Engineer: The target is an HPr-rel-A system PqqD family protein from Sphingomonadales: MIQKYRAAPKDDLIWHDLDSMTLIFHRPSGITHMLADPVPAIIEVMEDAPLSAAEIASRLTASFDVEAGADSENIVLARMEELLALGLVSRVSG

The starting minibinder is: SDEDKEILELLKMGGKMITTDPEKARKFQKELRKILKEVEEAGYDEDSIKKAVKKVKKLIKKIFN

Predicted structure:
């Protein structure tokens, strides 16, 4: 079974784009998080459906014209752990 | 002006910064704290808020360009 993730509900998040940084206010926690590129894109690609880390990495590499692989998936996984700890993403049982 | 006030309020509620480059995060957070202190000392008037938001945008470009 491949682990999938989902973004926090849209209604829980207030976004402000400041060039290469996104401010995300998380209503339930009352905390503003500061996400540098490409981290906001990790959340954005999950807008419509839960995705695995490999699927997220693939979508990011397609957007940024770089090779997908273990390195890009590992980068996504590391950021995912931070986003999970902050409540900005959650795990989905599938 | 209203957008600038909203951005500043969000920055004041700041938590963790997530980035692929922790050294840039430390530098940004250090400079951000100085900017927030300056606007606090000025009393959050409209001119100081506008200046603070402008400084933050320049800082983002400088560090994460």
């Amino acid at each position: 079974m491949i682990q999938k993730y989902r973004a926090a509900p849209k209604d829980d998040l207030i976004w402000h784009d400041l060039d290469s940084m996104t401010l995300i206010f998380h209503r339930p926690s009352g905390i503003t998080h500061m996400l540098a590129d490409p981290v906001p894109a990790i959340i954005e690609v999950m807008e419509d459906a839960p995705l695995s880390a490999a699927e997220i990495a693939s979508r990011l590499t397609a957007s940024f014209d770089v090779e997908a692989g273990a390195d890009s998936e590992n980068i996504v996984l590391a950021r995912m752990e931070e986003l999970l700890a902050l409540g900005l993403v959650s795990r989905v049982s599938g | 002006s209203d957008e600038d006030k909203e951005i500043l309020e969000l920055l004041k509620m700041g938590g963790k910064m997530i980035t692929t480059d922790p050294e840039k995060a430390r530098k940004f957070q250090k400079e951000l704290r100085k900017i927030l202190k300056e606007v606090e000392e000025a009393g959050y008037d409209e001119d100081s808020i506008k200046k603070a938001v402008k400084k933050v945008k320049k800082l983002i470009k400088k560090i994460f360009n």

Analyst: All structures and outcomes here are computed predictions, not measurements.

Engineer: In the first trial, are binder mutations I7→W and I18→D bad news for binding?

Analyst: Yes, predicted binding suffers badly, with no reliable placement of the binder. In helix 1, I7 touches target H16 and L18. Strand residue I18 pairs its backbone with target M34 and A36 and rests against V39, E82, L83 and L86. Aspartate probably suits that greasy, partly acidic site poorly, though tryptophan's bulk could also matter. The start remains the incumbent, the design each trial builds on until another beats it.

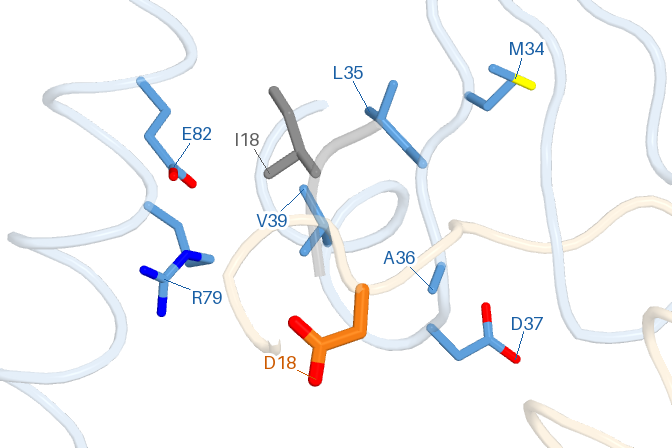
I18→D overlaid on the earlier pose near target V39 and E82, with the old side chain gray, the new orange and target residues blue. Dashes in these pictures mark polar contacts in a single prediction; the discussion ignores those that don't recur across predictions.

Engineer: Does F28→P reduce affinity?

Analyst: Yes, predicted affinity falls sharply, and the binding arrangement becomes uncertain. F28 lies against target M21. Proline removes the ring and probably disrupts helix 2.

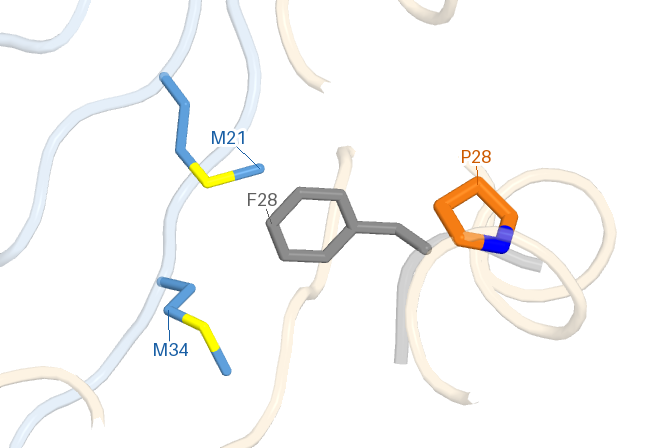
F28→P overlaid on the earlier pose beside target M21 and M34.

Engineer: Is binding enhanced by I7→A?

Analyst: No, it is essentially unaltered in the model, so I7 stays. Alanine keeps target H16 but loses L18, which binder K57 now touches, perhaps compensating.

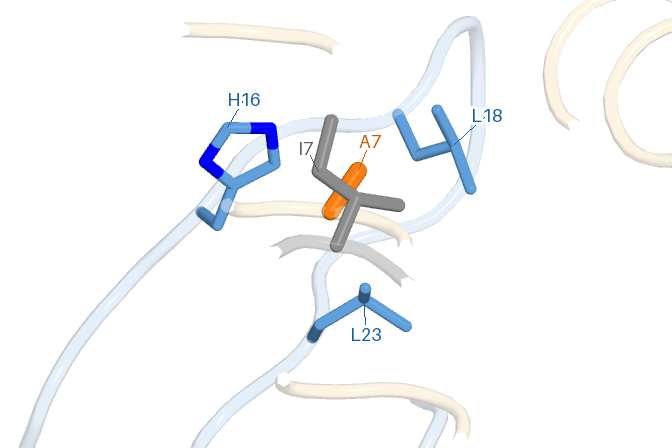
I7→A beside target H16 and L18.

Engineer: With M13→F, does the binder hold on any differently?

Analyst: Not really; the predicted hold is about the same, and M13 stays. This loop position loses target F25 but keeps its backbone hydrogen bond to T32, suggesting the side-chain contact matters little.

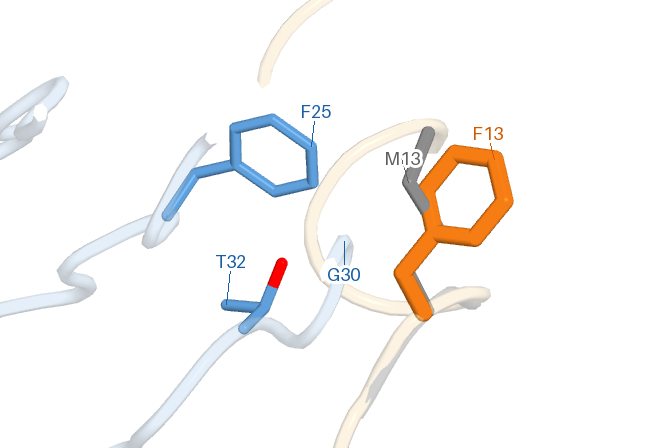
M13→F near target F25 and T32.

Engineer: Are G14→S and T19→N bad news?

Analyst: No, predicted binding rises greatly, making this the incumbent. Both sit in loops. Serine, like glycine, only grazes target T32. Where threonine skimmed the surface, N19 hydrogen-bonds to the backbone of target D37 and settles against V39 and R79. That plausibly explains the gain, though neither mutation is tried alone. Other contacts shift too, with binder K16 losing its backbone bond to target M34.

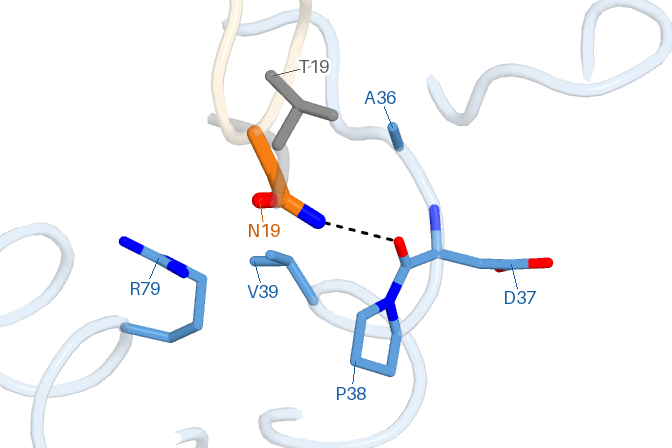
T19→N beside target D37, V39 and R79.

Engineer: Does L10→F reduce affinity?

Analyst: No, predicted affinity increases, and F10 joins the incumbent. This helix 1 position keeps target I14, L23, F25 and its hydrogen bond with T32, while adding close contact with H16 and T32. The larger ring probably fills this hydrophobic patch better. Binder K16 also regains its bond to target M34.

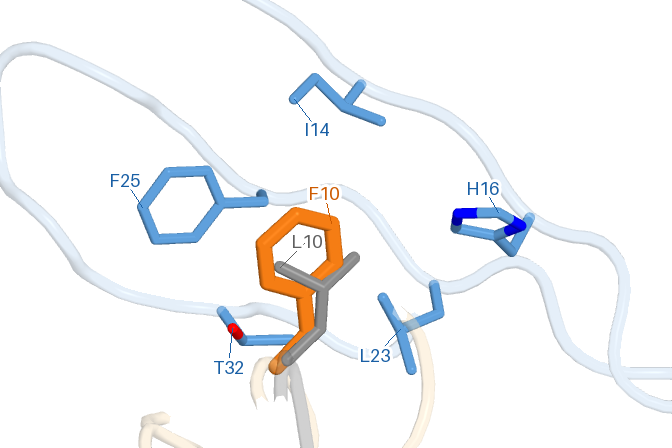
L10→F among target I14, H16, L23, F25 and T32.

Engineer: Is binding enhanced by I60→R?

Analyst: No, predicted binding is greatly diminished, with no trustworthy docking. From helix 3, I60 meets target L18, D19, M21 and M34. A long, charged side chain probably fits badly on this mostly nonpolar surface, despite the acidic D19.

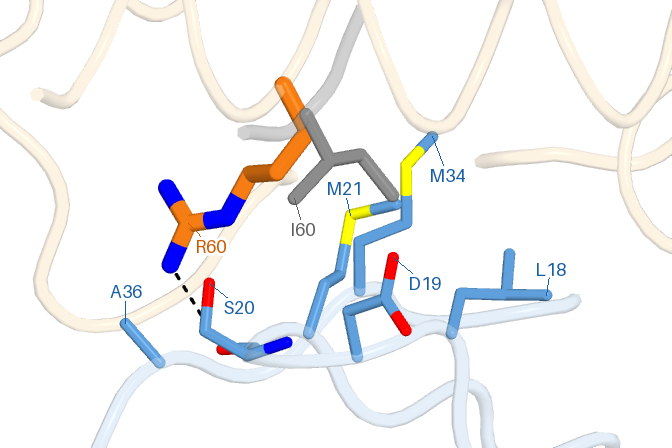
I60→R near target L18, D19, M21 and M34.

Engineer: Does E3→V change the hold?

Analyst: Yes, the modelled hold weakens. Early in helix 1, glutamate lies against target H16, which the shorter valine hardly reaches. Binder I60 also loses target D19.

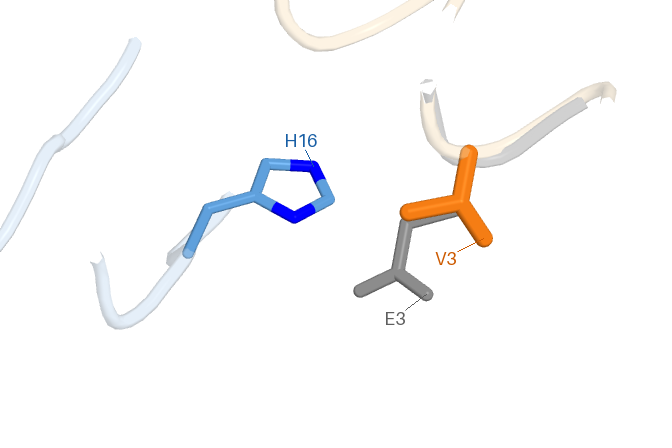
E3→V beside target H16.

Engineer: Are M13→A and I60→V bad news?

Analyst: Yes, predicted binding suffers. A13 loses target F25, and V60 keeps L18 and M21 but loses D19 and M34. Losing F25 seemed harmless earlier, so I suspect the smaller valine, without proof.

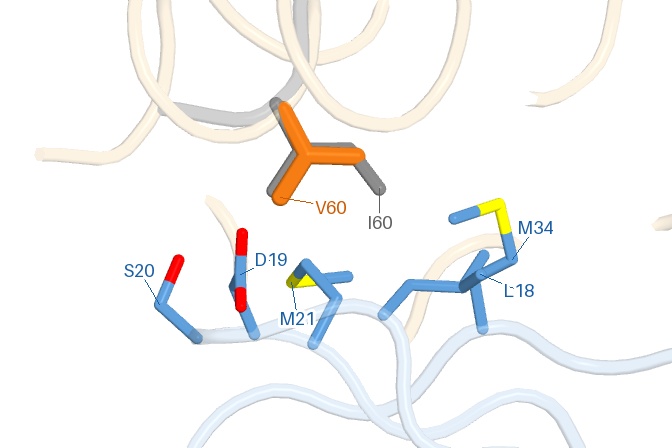
I60→V near target L18, D19, M21 and M34.

Engineer: Do E3→L and M17→Y reduce affinity?

Analyst: Yes, predicted affinity drops steeply. L3 still touches target H16, and Y17, on the strand, still touches M34. However, target T32 loses its backbone bonds to binder M13 and G15 and pairs with K16 instead. Tyrosine may shift the strand, but these contacts don't clearly explain so large a loss.

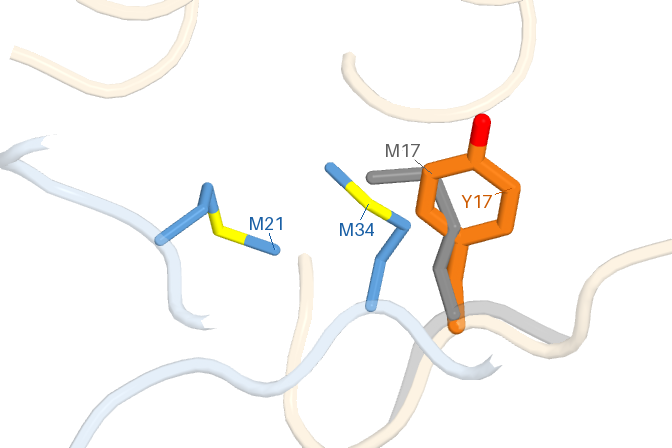
M17→Y beside target M21 and M34.

Engineer: Is binding enhanced by I60→K?

Analyst: No, it is much diminished in the prediction, and the binder's position is again unresolved. Lysine echoes arginine, reinforcing the inference that the patch around target L18 and M21 prefers a nonpolar partner.

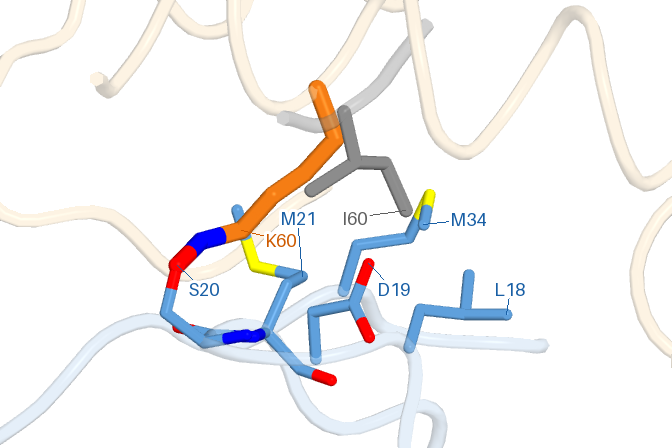
I60→K near target L18, D19, M21 and M34.

Engineer: With F10→Q, is the hold any different?

Analyst: Yes, the binder is predicted to lose much of its hold. Glutamine retains target F25 and T32 but gives up I14, H16 and L23. A polar amide seems a poor substitute for a ring covering those residues.

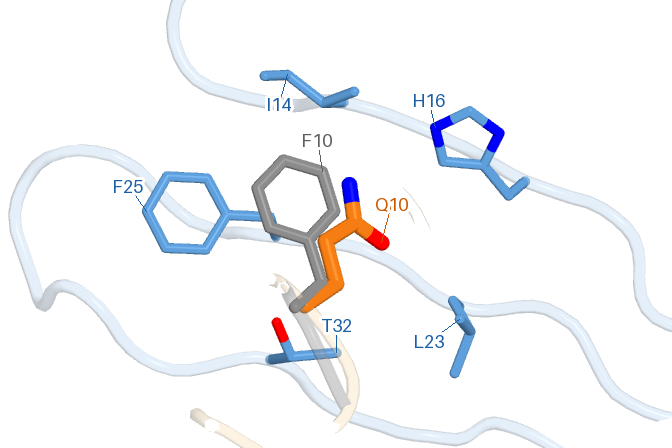
F10→Q among target I14, H16, L23, F25 and T32.

Engineer: Are E6→F and L11→N bad news?

Analyst: Yes, predicted binding suffers heavily, and no dependable complex emerges. In helix 1, E6 hydrogen-bonds to target H16 and L11 touches L23. Phenylalanine cannot make that bond, and asparagine puts a polar group by a greasy residue; either could be responsible.

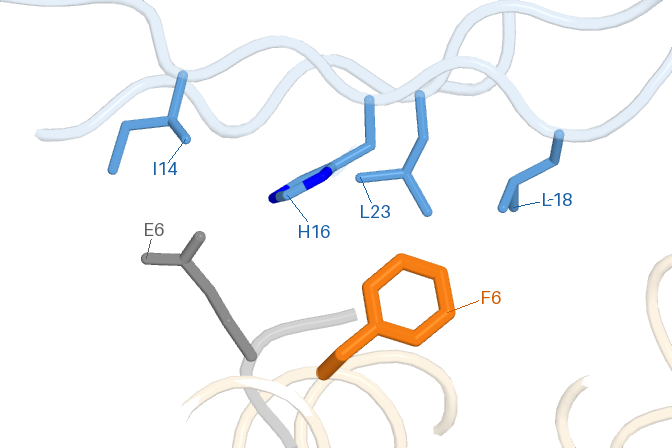
E6→F overlaid on the earlier pose near target I14 and H16.

Engineer: Do E6→D and I7→V reduce affinity?

Analyst: Yes, predicted affinity decreases. V7 preserves contact with target H16 and L18, but D6 loses the hydrogen bond to H16. Aspartate keeps the charge with less reach, so length probably matters, although the mutations aren't separated.

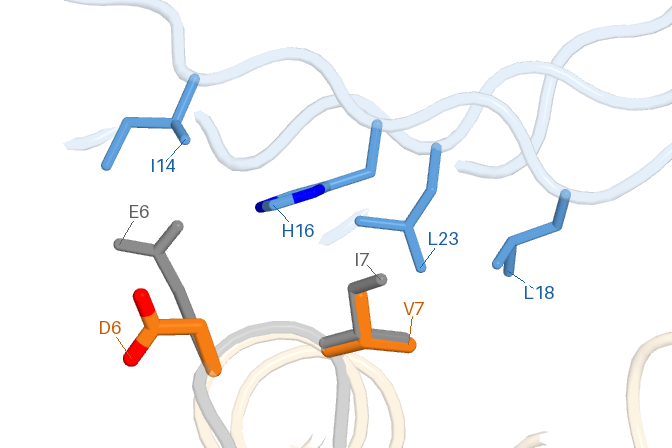
E6→D and I7→V near target H16 and L18.

Engineer: Is binding enhanced by S14→R and G15→I?

Analyst: Yes, predicted binding is enhanced, and both enter the incumbent. Backbone bonding to target T32 moves from binder positions 13 and 15 to R14 and K16. I15, on the strand, lays a side chain against T32, which glycine cannot do, and K16 gains target I31 and H33. Binder F10 loses some contact with target T32, and I60 loses M34. The rearranged pairing may help, but neither mutation can be credited alone.

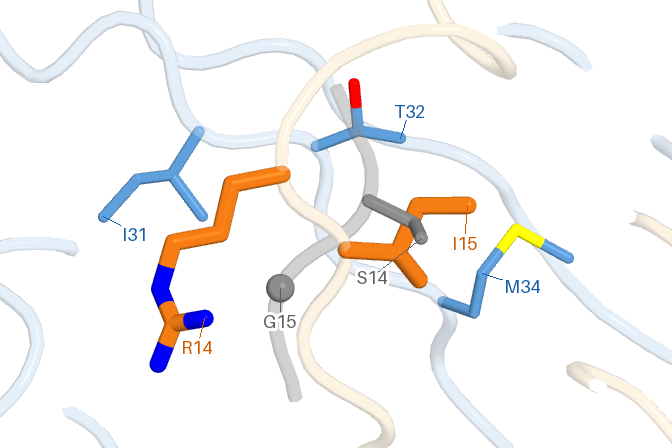
S14→R and G15→I beside target I31, T32 and M34.

Engineer: Do F10→M and I60→V change the hold?

Analyst: Yes, the computed hold loosens. M10 keeps the ring's partners and adds target I24, while V60 still meets L18 and M21. The contacts don't explain the decline; flexible methionine or smaller valine may fit less snugly.

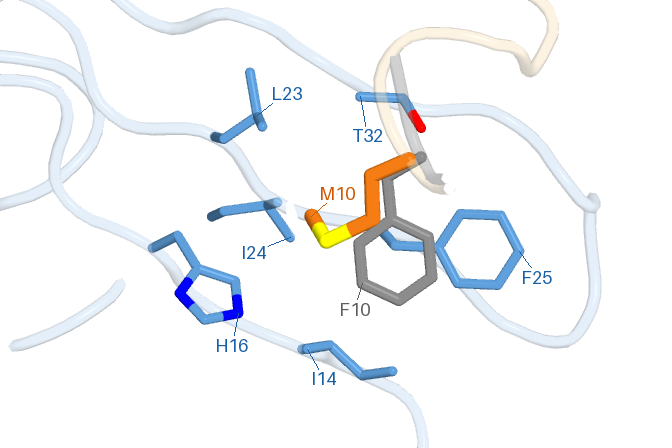
F10→M among target I14, H16, L23, I24 and F25.

Engineer: Are E3→Y and E6→A bad news?

Analyst: Yes, predicted binding suffers. Y3 keeps target H16 and adds a hydrogen bond to the D17 backbone, but A6 loses its bond to H16. That loss may outweigh the gain, though tyrosine could carry its own cost.

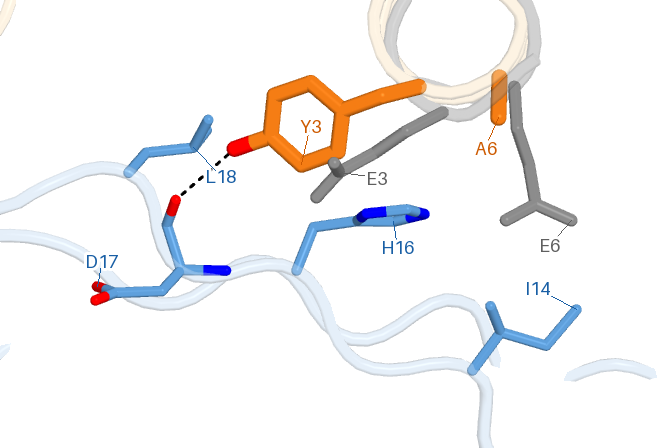
E3→Y and E6→A near target H16 and D17.

Engineer: Which design is best overall?

Analyst: The incumbent carrying L10→F, G14→R (by way of serine), G15→I and T19→N, predicted to bind far better than the start: SDEDKEILEFLKMRIKMINTDPEKARKFQKELRKILKEVEEAGYDEDSIKKAVKKVKKLIKKIFN

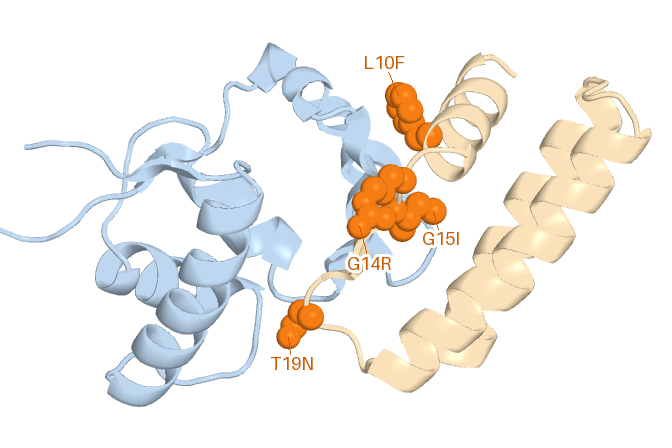
The final complex, with the target pale blue, the binder pale orange and side chains differing from the start as orange spheres.

Engineer: What does this target want from a binder?

Analyst: The predictions favor a binder strand pairing with the target backbone at T32, M34 and A36, with hydrophobic I18 against target V39 and L86. Beside it, they favor N19 bonding to target D37 and the R14–I15 pair at target T32, though each arrives through a double mutation.

In helix 1, they favor an aromatic ring at position 10 over target I14, H16, L23 and F25, and glutamates at 3 and 6 long enough to reach target H16. In helix 3, they favor isoleucine at 60 against target L18 and M21. Binder positions 7 and 13 show some tolerance.

The clearest things to avoid are positive charge at 60, glutamine at 10, proline at 28 and valine at 3. Paired mutations also cast doubt on aspartate at 18, tyrosine at 17, asparagine at 11, valine at 60 and any replacement that gives up E6's hydrogen bond.